The target was ribonuclease VapC from unclassified Chloroflexota.

Target sequence: MTSYFLDTSALVKHYRSEAGSKRVDAIFADAQSKIIISGLAIVEIASAFQRLKNQGDIDDAVLNHALDRFTADATGRLAVVSVDDESLHTARGLVLKHNLRTLDALQLTSAVKSKAQSPVFVAADDNLLAAAKAEGLVTLNPLEQSPTPPEAAPDSPPQ

Starting minibinder sequence: DEENYISFDEDYLKKPEKILDNDDGDDEEYEFELINAFIFLVLFILYYERKGNKEQAEKFKKLFKKLEKHPAFQRLMEEIFS

Predicted structure:
């Protein structure tokens, strides 16, 4: 069983088709995956869907369908980490240590609180991924299709 | 730890109301508890709407309207999501 912590930037890719969705969808499709999110993601996703509707990018039917799918996951499949008073102290430390934005630090805080599960930290933000690595988490960027073969493929000379 | 995860047992279901009734509105810890109350209420409303339990969903919607009007909560939402 592999545990994943999905930052909101990664989580939204399951509910709206965009770059990186294929990778995130694969995580959800694996019934043996444990999927962890911060409670803040519930707020952030609701805000994102409402903004898309307000902009005219989706209609009510698309919005309601996406929210219904997320609701089913948030009330069953997803493990949702609470944001408690310890989270503020941890997040402040992470802001100072890694020069993170407040929301990014709170996301990382939730992942650190789940560290006993050894989650792979999934996010589409390079600065946040670097901070997660520094905190001892394995990371995954869903925007990367696959690693470029290492330059240690010596029979491929530059031309 | 499993205790970091939100659940739907009776102790958790009471947390939003206890937070809103707590008049210890001095510090960052209370303001952070208001964020928790928001998260709990959104999740509980969604849960009971999906189960078709209109009575419970309306209970939490009333608490949510009370939270939306809380001045400290309004300041936090502007700071975090502006």
């Amino acid at each position: 069983m592999t545990s994943y912590f999905l930052d909101t930037s990664a989580l939204v890719k399951h509910y709206r088709s965009e770059a990186g969705s294929k990778r995130v969808d694969a995580i959800f499709a694996d019934a043996q995956s444990k999927i962890i999110i911060s409670g803040l993601a519930i707020v952030e996703i609701a805000s994102a869907f409402q903004r898309l509707k307000n902009q005219g990018d989706i209609d009510d039917a698309v919005l309601n369908h996406a929210l219904d799918r997320f609701t089913a996951d948030a009330t069953g499949r997803l493990a949702v980490v609470s944001v408690d008073d310890e989270s503020l102290h941890t997040a402040r430390g992470l802001v100072l240590k890694h020069n993170l934005r407040t929301l990014d630090a709170l996301q990382l805080t939730s992942a650190v609180k789940s560290k006993a599960q050894s989650p792979v930290f999934v996010a589409a933000d390079d600065n946040l991924l670097a901070a997660a690595k520094a905190e001892g988490l394995v990371t995954l960027n869903p925007l990367e299709q696959s690693p470029t073969p290492p330059e240690a493929a010596p029979d491929s000379p530059p031309q | 730890d499993e205790e970091n995860y939100i659940s739907f047992d009776e102790d958790y279901l009471k947390k939003p109301e206890k937070i809103l009734d707590n008049d210890d509105g001095d510090d960052e810890e209370y303001e952070f508890e208001l964020i928790n109350a928001f998260i709990f209420l959104v999740l509980f409303i969604l849960y009971y709407e999906r189960k078709g339990n209109k009575e419970q969903a309306e209970k939490f919607k009333k608490l949510f309207k009370k939270l939306e009007k809380h001045p400290a909560f309004q300041r936090l939402m502007e700071e975090i999501f502006s």

All structures and binding effects described here were computed, and none was measured experimentally.

## Variant 1

The mutations F8Y, V42T and F64Y left predicted binding about level with the starting design. Binder position 8 still rested on target T75, position 42 still met target I42, and position 64 made no lasting contact either way. The added hydroxyls seemed tolerated, and the starting design remained the current lead.

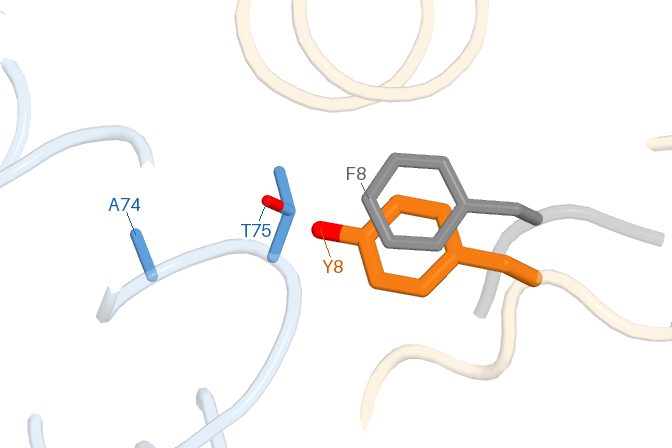
F8Y beside target A74 and T75, with the old side chain gray, the new one orange and target residues blue. In every panel, a dashed line is a polar contact in that particular model; the description keeps to bonds found in a majority of the models.

## Variant 2

With E28L and I35L, the calculation showed no real preference. Binder L28 lay against target L88 as the glutamate had, while L35 settled onto target L40, which the isoleucine had only grazed. Neither mutation was kept.

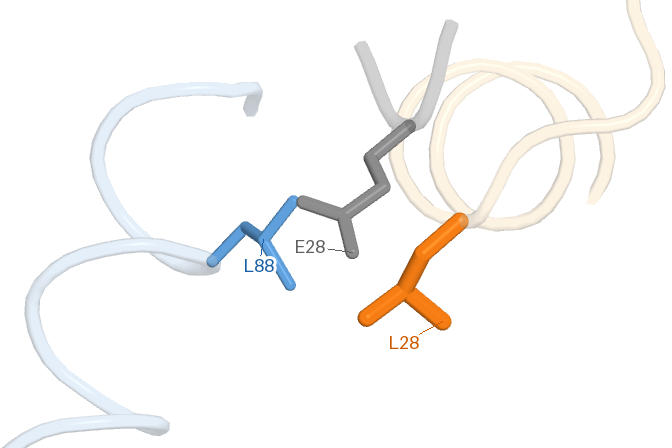
E28L next to target L88.

## Variant 3

Combining F8L and F81R gave a poorer predicted binder. Binder F8 had covered target T75, and F81 had lain against target V43 and L103. The variant could not be placed reliably, so the cause is uncertain: losing the ring at position 8 or bringing a charge to a hydrophobic patch could each have hurt.

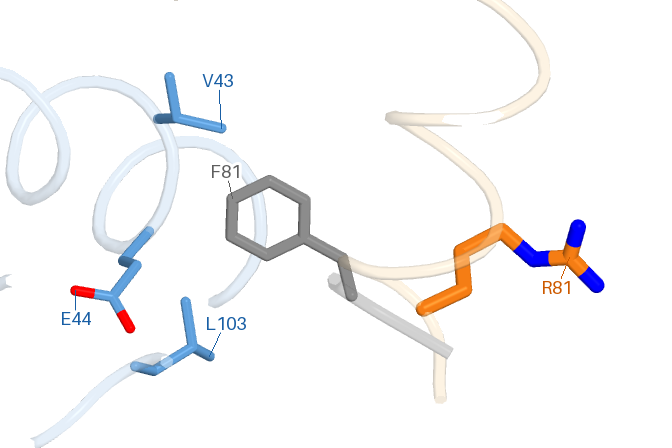
F81R overlaid on the current lead's pose, near target V43, E44 and L103.

## Variant 4

Y5T, N36L and F81I together were disfavored by the calculation, and no dependable complex emerged. Binder Y5 had spanned target A79 and V81, and N36 had hydrogen-bonded to the backbone of target V83. Threonine offers less surface and a leucine side chain cannot make that bond, though neither effect could be separated from the lost F81 ring.

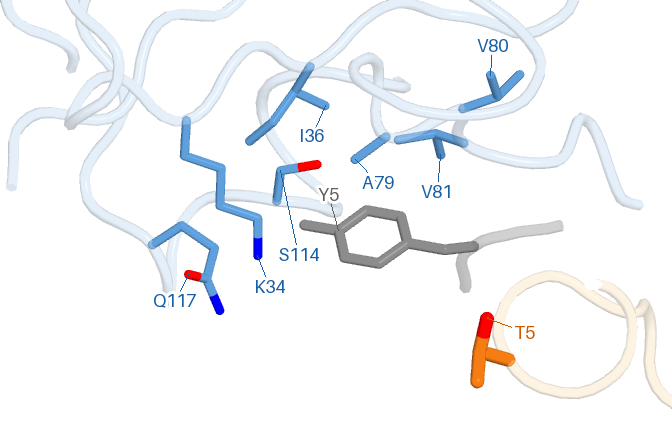
Y5T overlaid on the current lead's pose, near target K34, A79 and V81.

## Variant 5

The variant carrying N4K and F60A was predicted to bind more weakly, with no well-defined placement. Binder N4 had hydrogen-bonded with target S82 and the K113 backbone, an arrangement lysine may have disturbed. Binder F60 had no persistent target contact, so any cost there probably came through the binder's own fold.

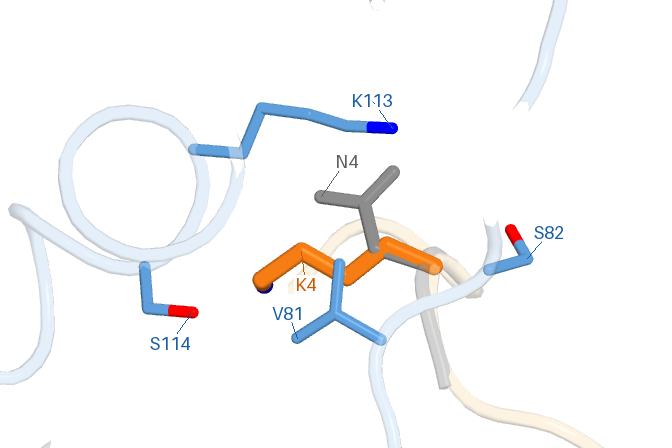
N4K among target V81, S82, K113 and S114.

## Variant 6

Y5Q, I39L and L46T came out behind in the prediction. All three altered packing residues: binder Y5 on target A79 and V81, I39 on target G39, L40 and V83, and L46 on target T71. A poorer hydrophobic fit is plausible, but the new contacts could not be established.

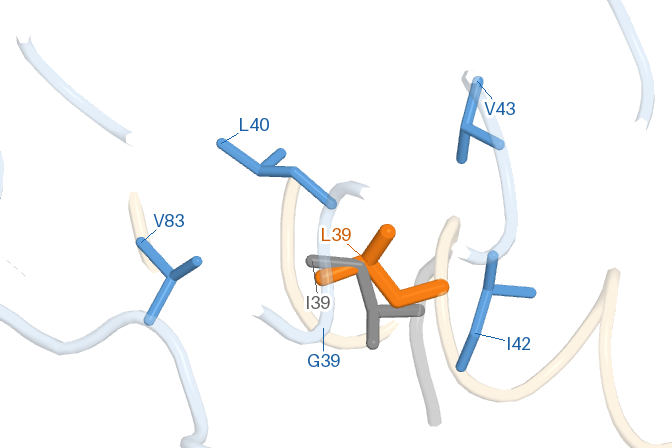
I39L near target G39, L40 and V83.

## Variant 7

I6V, E28L and F32A were strongly favored by the calculation, and this variant became the current lead. Binder F32 had pressed against target V83, D84, S87, L88 and L106, whereas alanine touched only D84. Binder L28 now lay across target D85 and L88, I35 gained target V83 and L88, and E31 formed a salt bridge with target R92. Binder V6 kept the backbone hydrogen bond to target V80.

Removing the bulky ring may have let the binder's second helix seat better. E28L had brought no evident gain in variant 2, but no mutation was tested alone, so the credit belongs to the set.

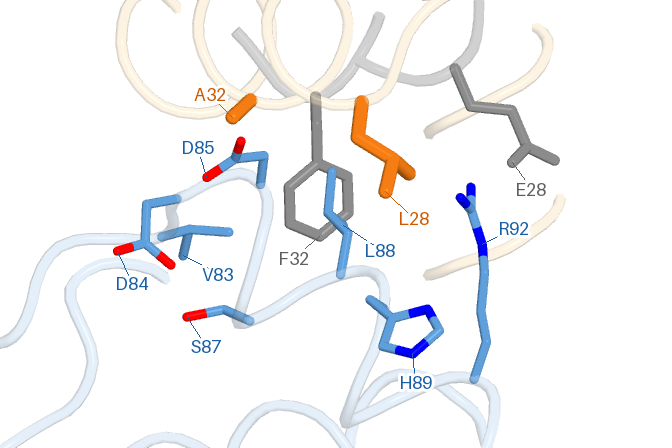
F32A and E28L facing target V83, D84, D85, L88 and R92.

## Variant 8

Adding E3D and K15E made little difference to predicted binding, and they were not kept. Neither binder position engaged the target steadily before or after, which probably explains why even a charge reversal was tolerated.

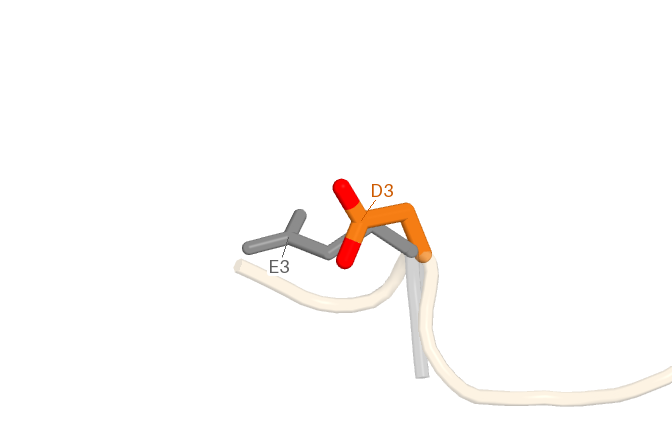
E3D, with no target residue close enough to be drawn.

## Variant 9

E29Y with E79Y produced a much poorer predicted binder. Binder E79 had formed a salt bridge with target R92 and a backbone hydrogen bond to target T102; tyrosine kept only the packing on T102. Binder position 29 merely brushed target D85 throughout. The lost polar contacts are the likelier cause, although packing also slipped elsewhere, including binder L28 on target L88.

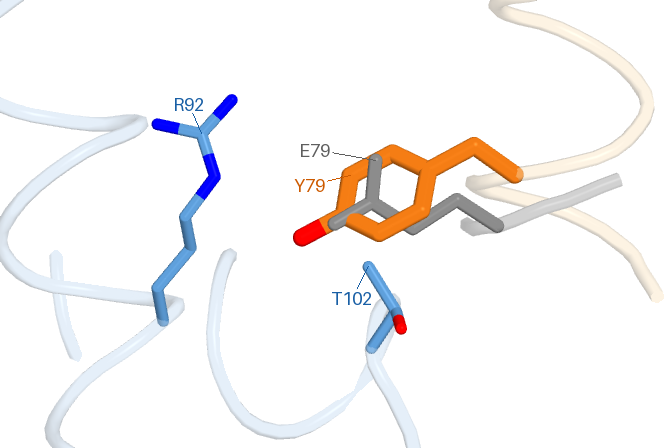
E79Y beside target R92 and T102.

## Variant 10

L28N and L43V fell behind the current lead in the prediction. Binder N28 gave up the leucine's contacts with target D85 and L88, while the shorter V43 held target I42 but no longer reached T75. Either loss of nonpolar contact could account for the result.

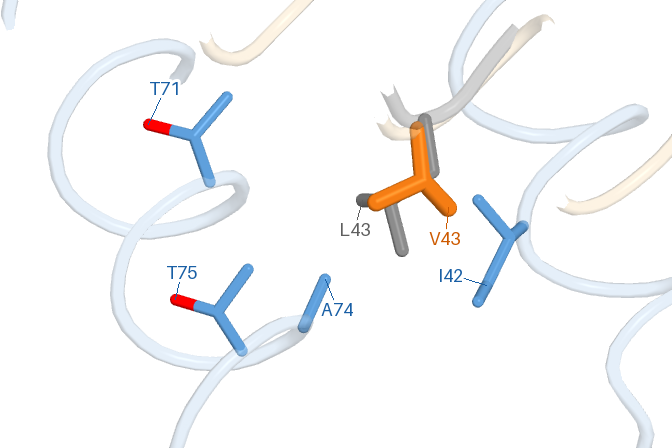
L43V near target I42, T71, A74 and T75.

## Variant 11

The pair F38Y and L43R was strongly disfavored by the calculation, leaving no trustworthy binding geometry. Binder F38 had rested on target V43, and binder L43 on target I42 and T75. A charge on this largely nonpolar surface seems the greater liability, but the tyrosine hydroxyl may have contributed.

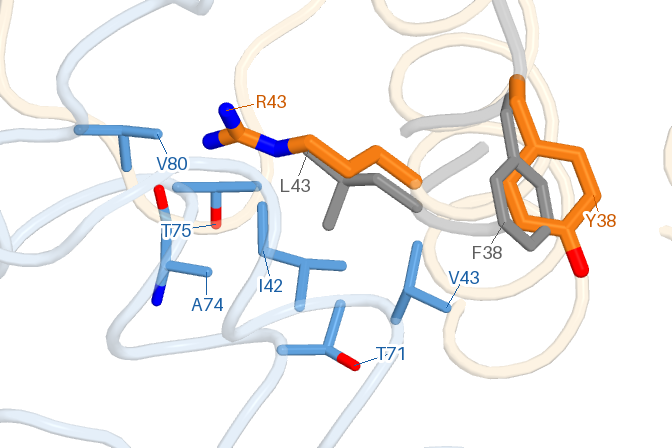
L43R and F38Y overlaid on the current lead's pose, near target I42, V43 and T75.

## Variant 12

With E31Q and Y47I, the design was predicted to bind more tightly and became the current lead. Binder Q31 replaced the salt bridge to target R92 with a hydrogen bond, so a charge was apparently unnecessary there. Binder I47 sat against target T71 and T75, which the tyrosine had only skimmed, while L43 let go of T75. A compact, branched side chain may suit those threonines better, though the two mutations were not separated.

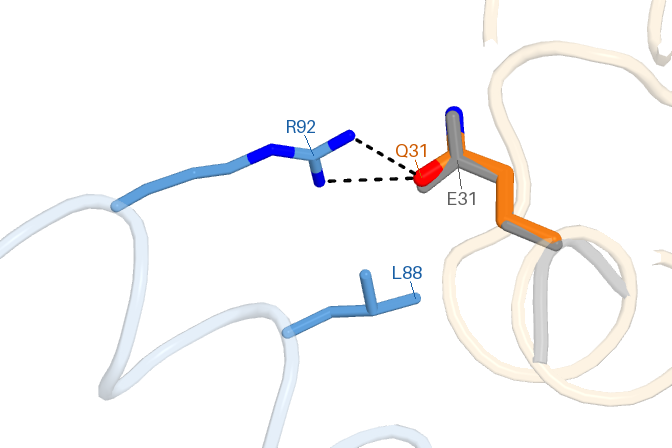
E31Q beside target L88 and R92.

## Variant 13

I35L and V42T came out roughly even with the current lead in the prediction and were not carried forward. Binder L35 retained target L40 and V83 but lost L88, and T42 met target V43 as valine had. Both swaps roughly preserve size, which may be why they were again tolerated.

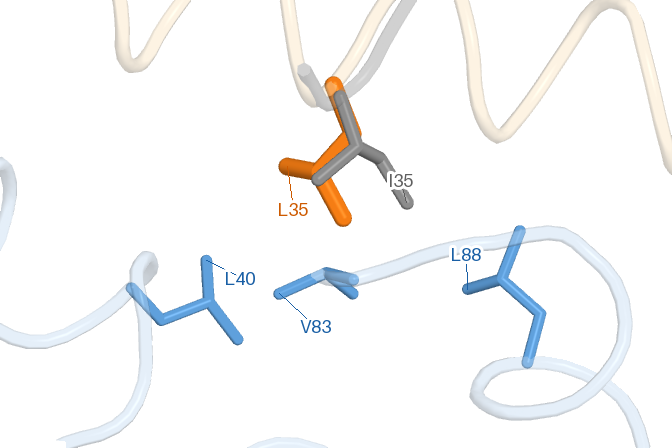
I35L among target L40, V83 and L88.

## Variant 14

After I35V and N36S, predicted binding was far weaker and the binder's position was unresolved. Binder I35 had bridged target L40, V83 and L88, and N36 had hydrogen-bonded to the V83 backbone. Shortening both neighbors may have put these partners out of reach.

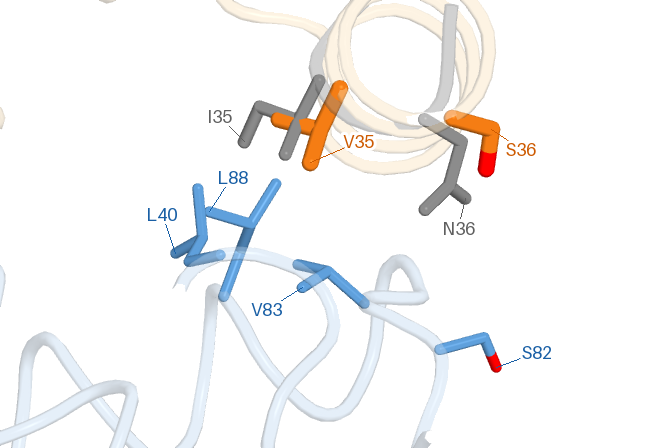
I35V and N36S overlaid on the current lead's pose, near target L40, S82, V83 and L88.

## Variant 15

E29R and F81Q were neither favored nor disfavored by the calculation, and the current lead stood. Binder R29 still only grazed target D85, despite their opposite charges. Binder Q81 lost the contact with target L103 at no apparent cost, hinting that the missing ring alone did not explain variants 3 and 4, although those came from the starting design.

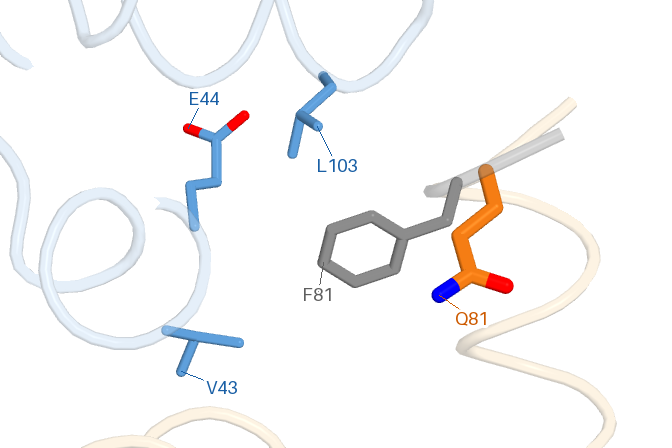
F81Q near target V43, E44 and L103.

## Variant 16

E2D and F8W yielded a comparable predicted binder and were not kept. Binder position 2 traded a glancing contact with target K34 for one with Q117. Binder F8 had touched target V80; tryptophan added I42, T75 and a hydrogen bond to the A74 backbone. Those gains may have been offset as binder L28 left target L88 and binder I47 left target T75.

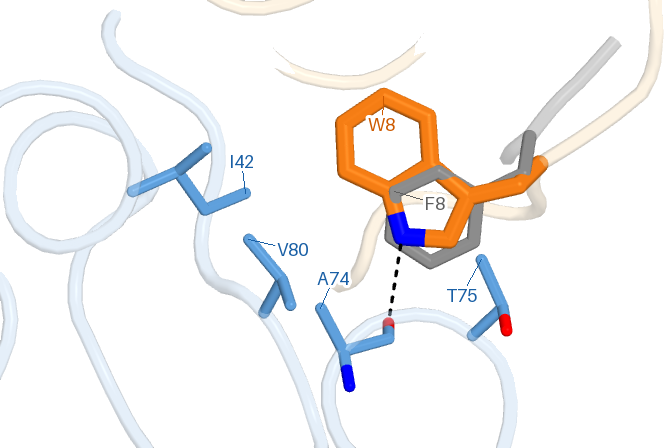
F8W among target I42, A74, T75 and V80.

## Variant 17

F38A, L43E and I80V came out far behind in the prediction, without a credible docked arrangement. Binder F38 and L43 had covered target V43 and I42, respectively, and I80 had nestled against target L103 and L106, with a backbone hydrogen bond to L103. Trimming two hydrophobic side chains and charging a third probably undermined that packing, but their shares are unknown.

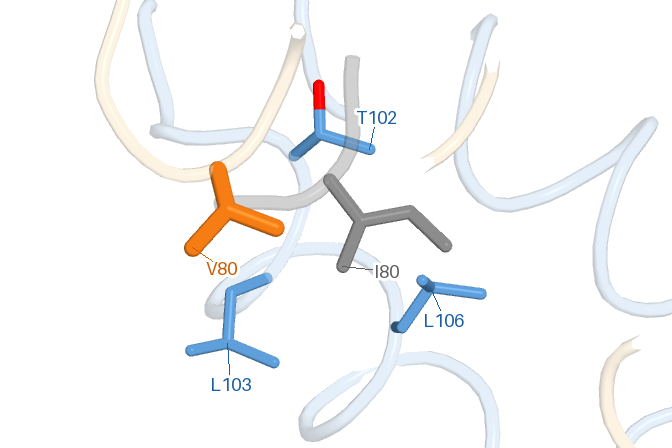
I80V overlaid on the current lead's pose, near target T102, L103 and L106.

## The resulting design

The best design was variant 12, a far better predicted binder than the start, with a confidently modelled interface. It carried I6V, E28L, E31Q, F32A and Y47I.

Final sequence: DEENYVSFDEDYLKKPEKILDNDDGDDLEYQAELINAFIFLVLFILIYERKGNKEQAEKFKKLFKKLEKHPAFQRLMEEIFS

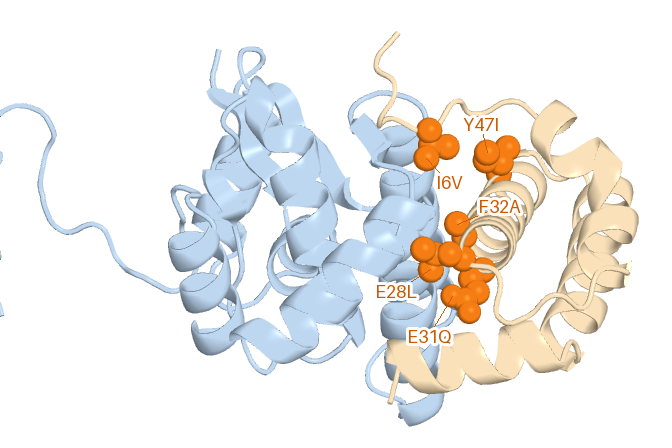
The final complex, with the target pale blue, the binder pale orange and side chains that differ from the start as orange spheres.

## What the predictions favor

The predictions favor a largely hydrophobic face on the binder's second helix: L28 and I35 by target L88, I39 on target G39 and L40, F38 and L43 on target V43 and I42, and L46 and I47 around target T71. Within that face, they favor a small residue at position 32, a hydrogen-bonding partner for target R92 at 31, and asparagine at 36 to reach the target V83 backbone.

On either side, the favored design pairs the backbone of binder residues 4 and 6 with target S82 and V80, keeps the Y5 ring, and places E79 by target R92 and I80 against target L103 and L106. Binder position 8 tolerated other aromatics, 42 tolerated threonine, and 81 tolerated glutamine.

The changes to avoid, all inferred from combined mutations, are a charge at binder position 43, loss of the acid at 79, and shorter side chains at 35 and 36. Extra bulk or extra contacts alone did not reliably improve predicted binding.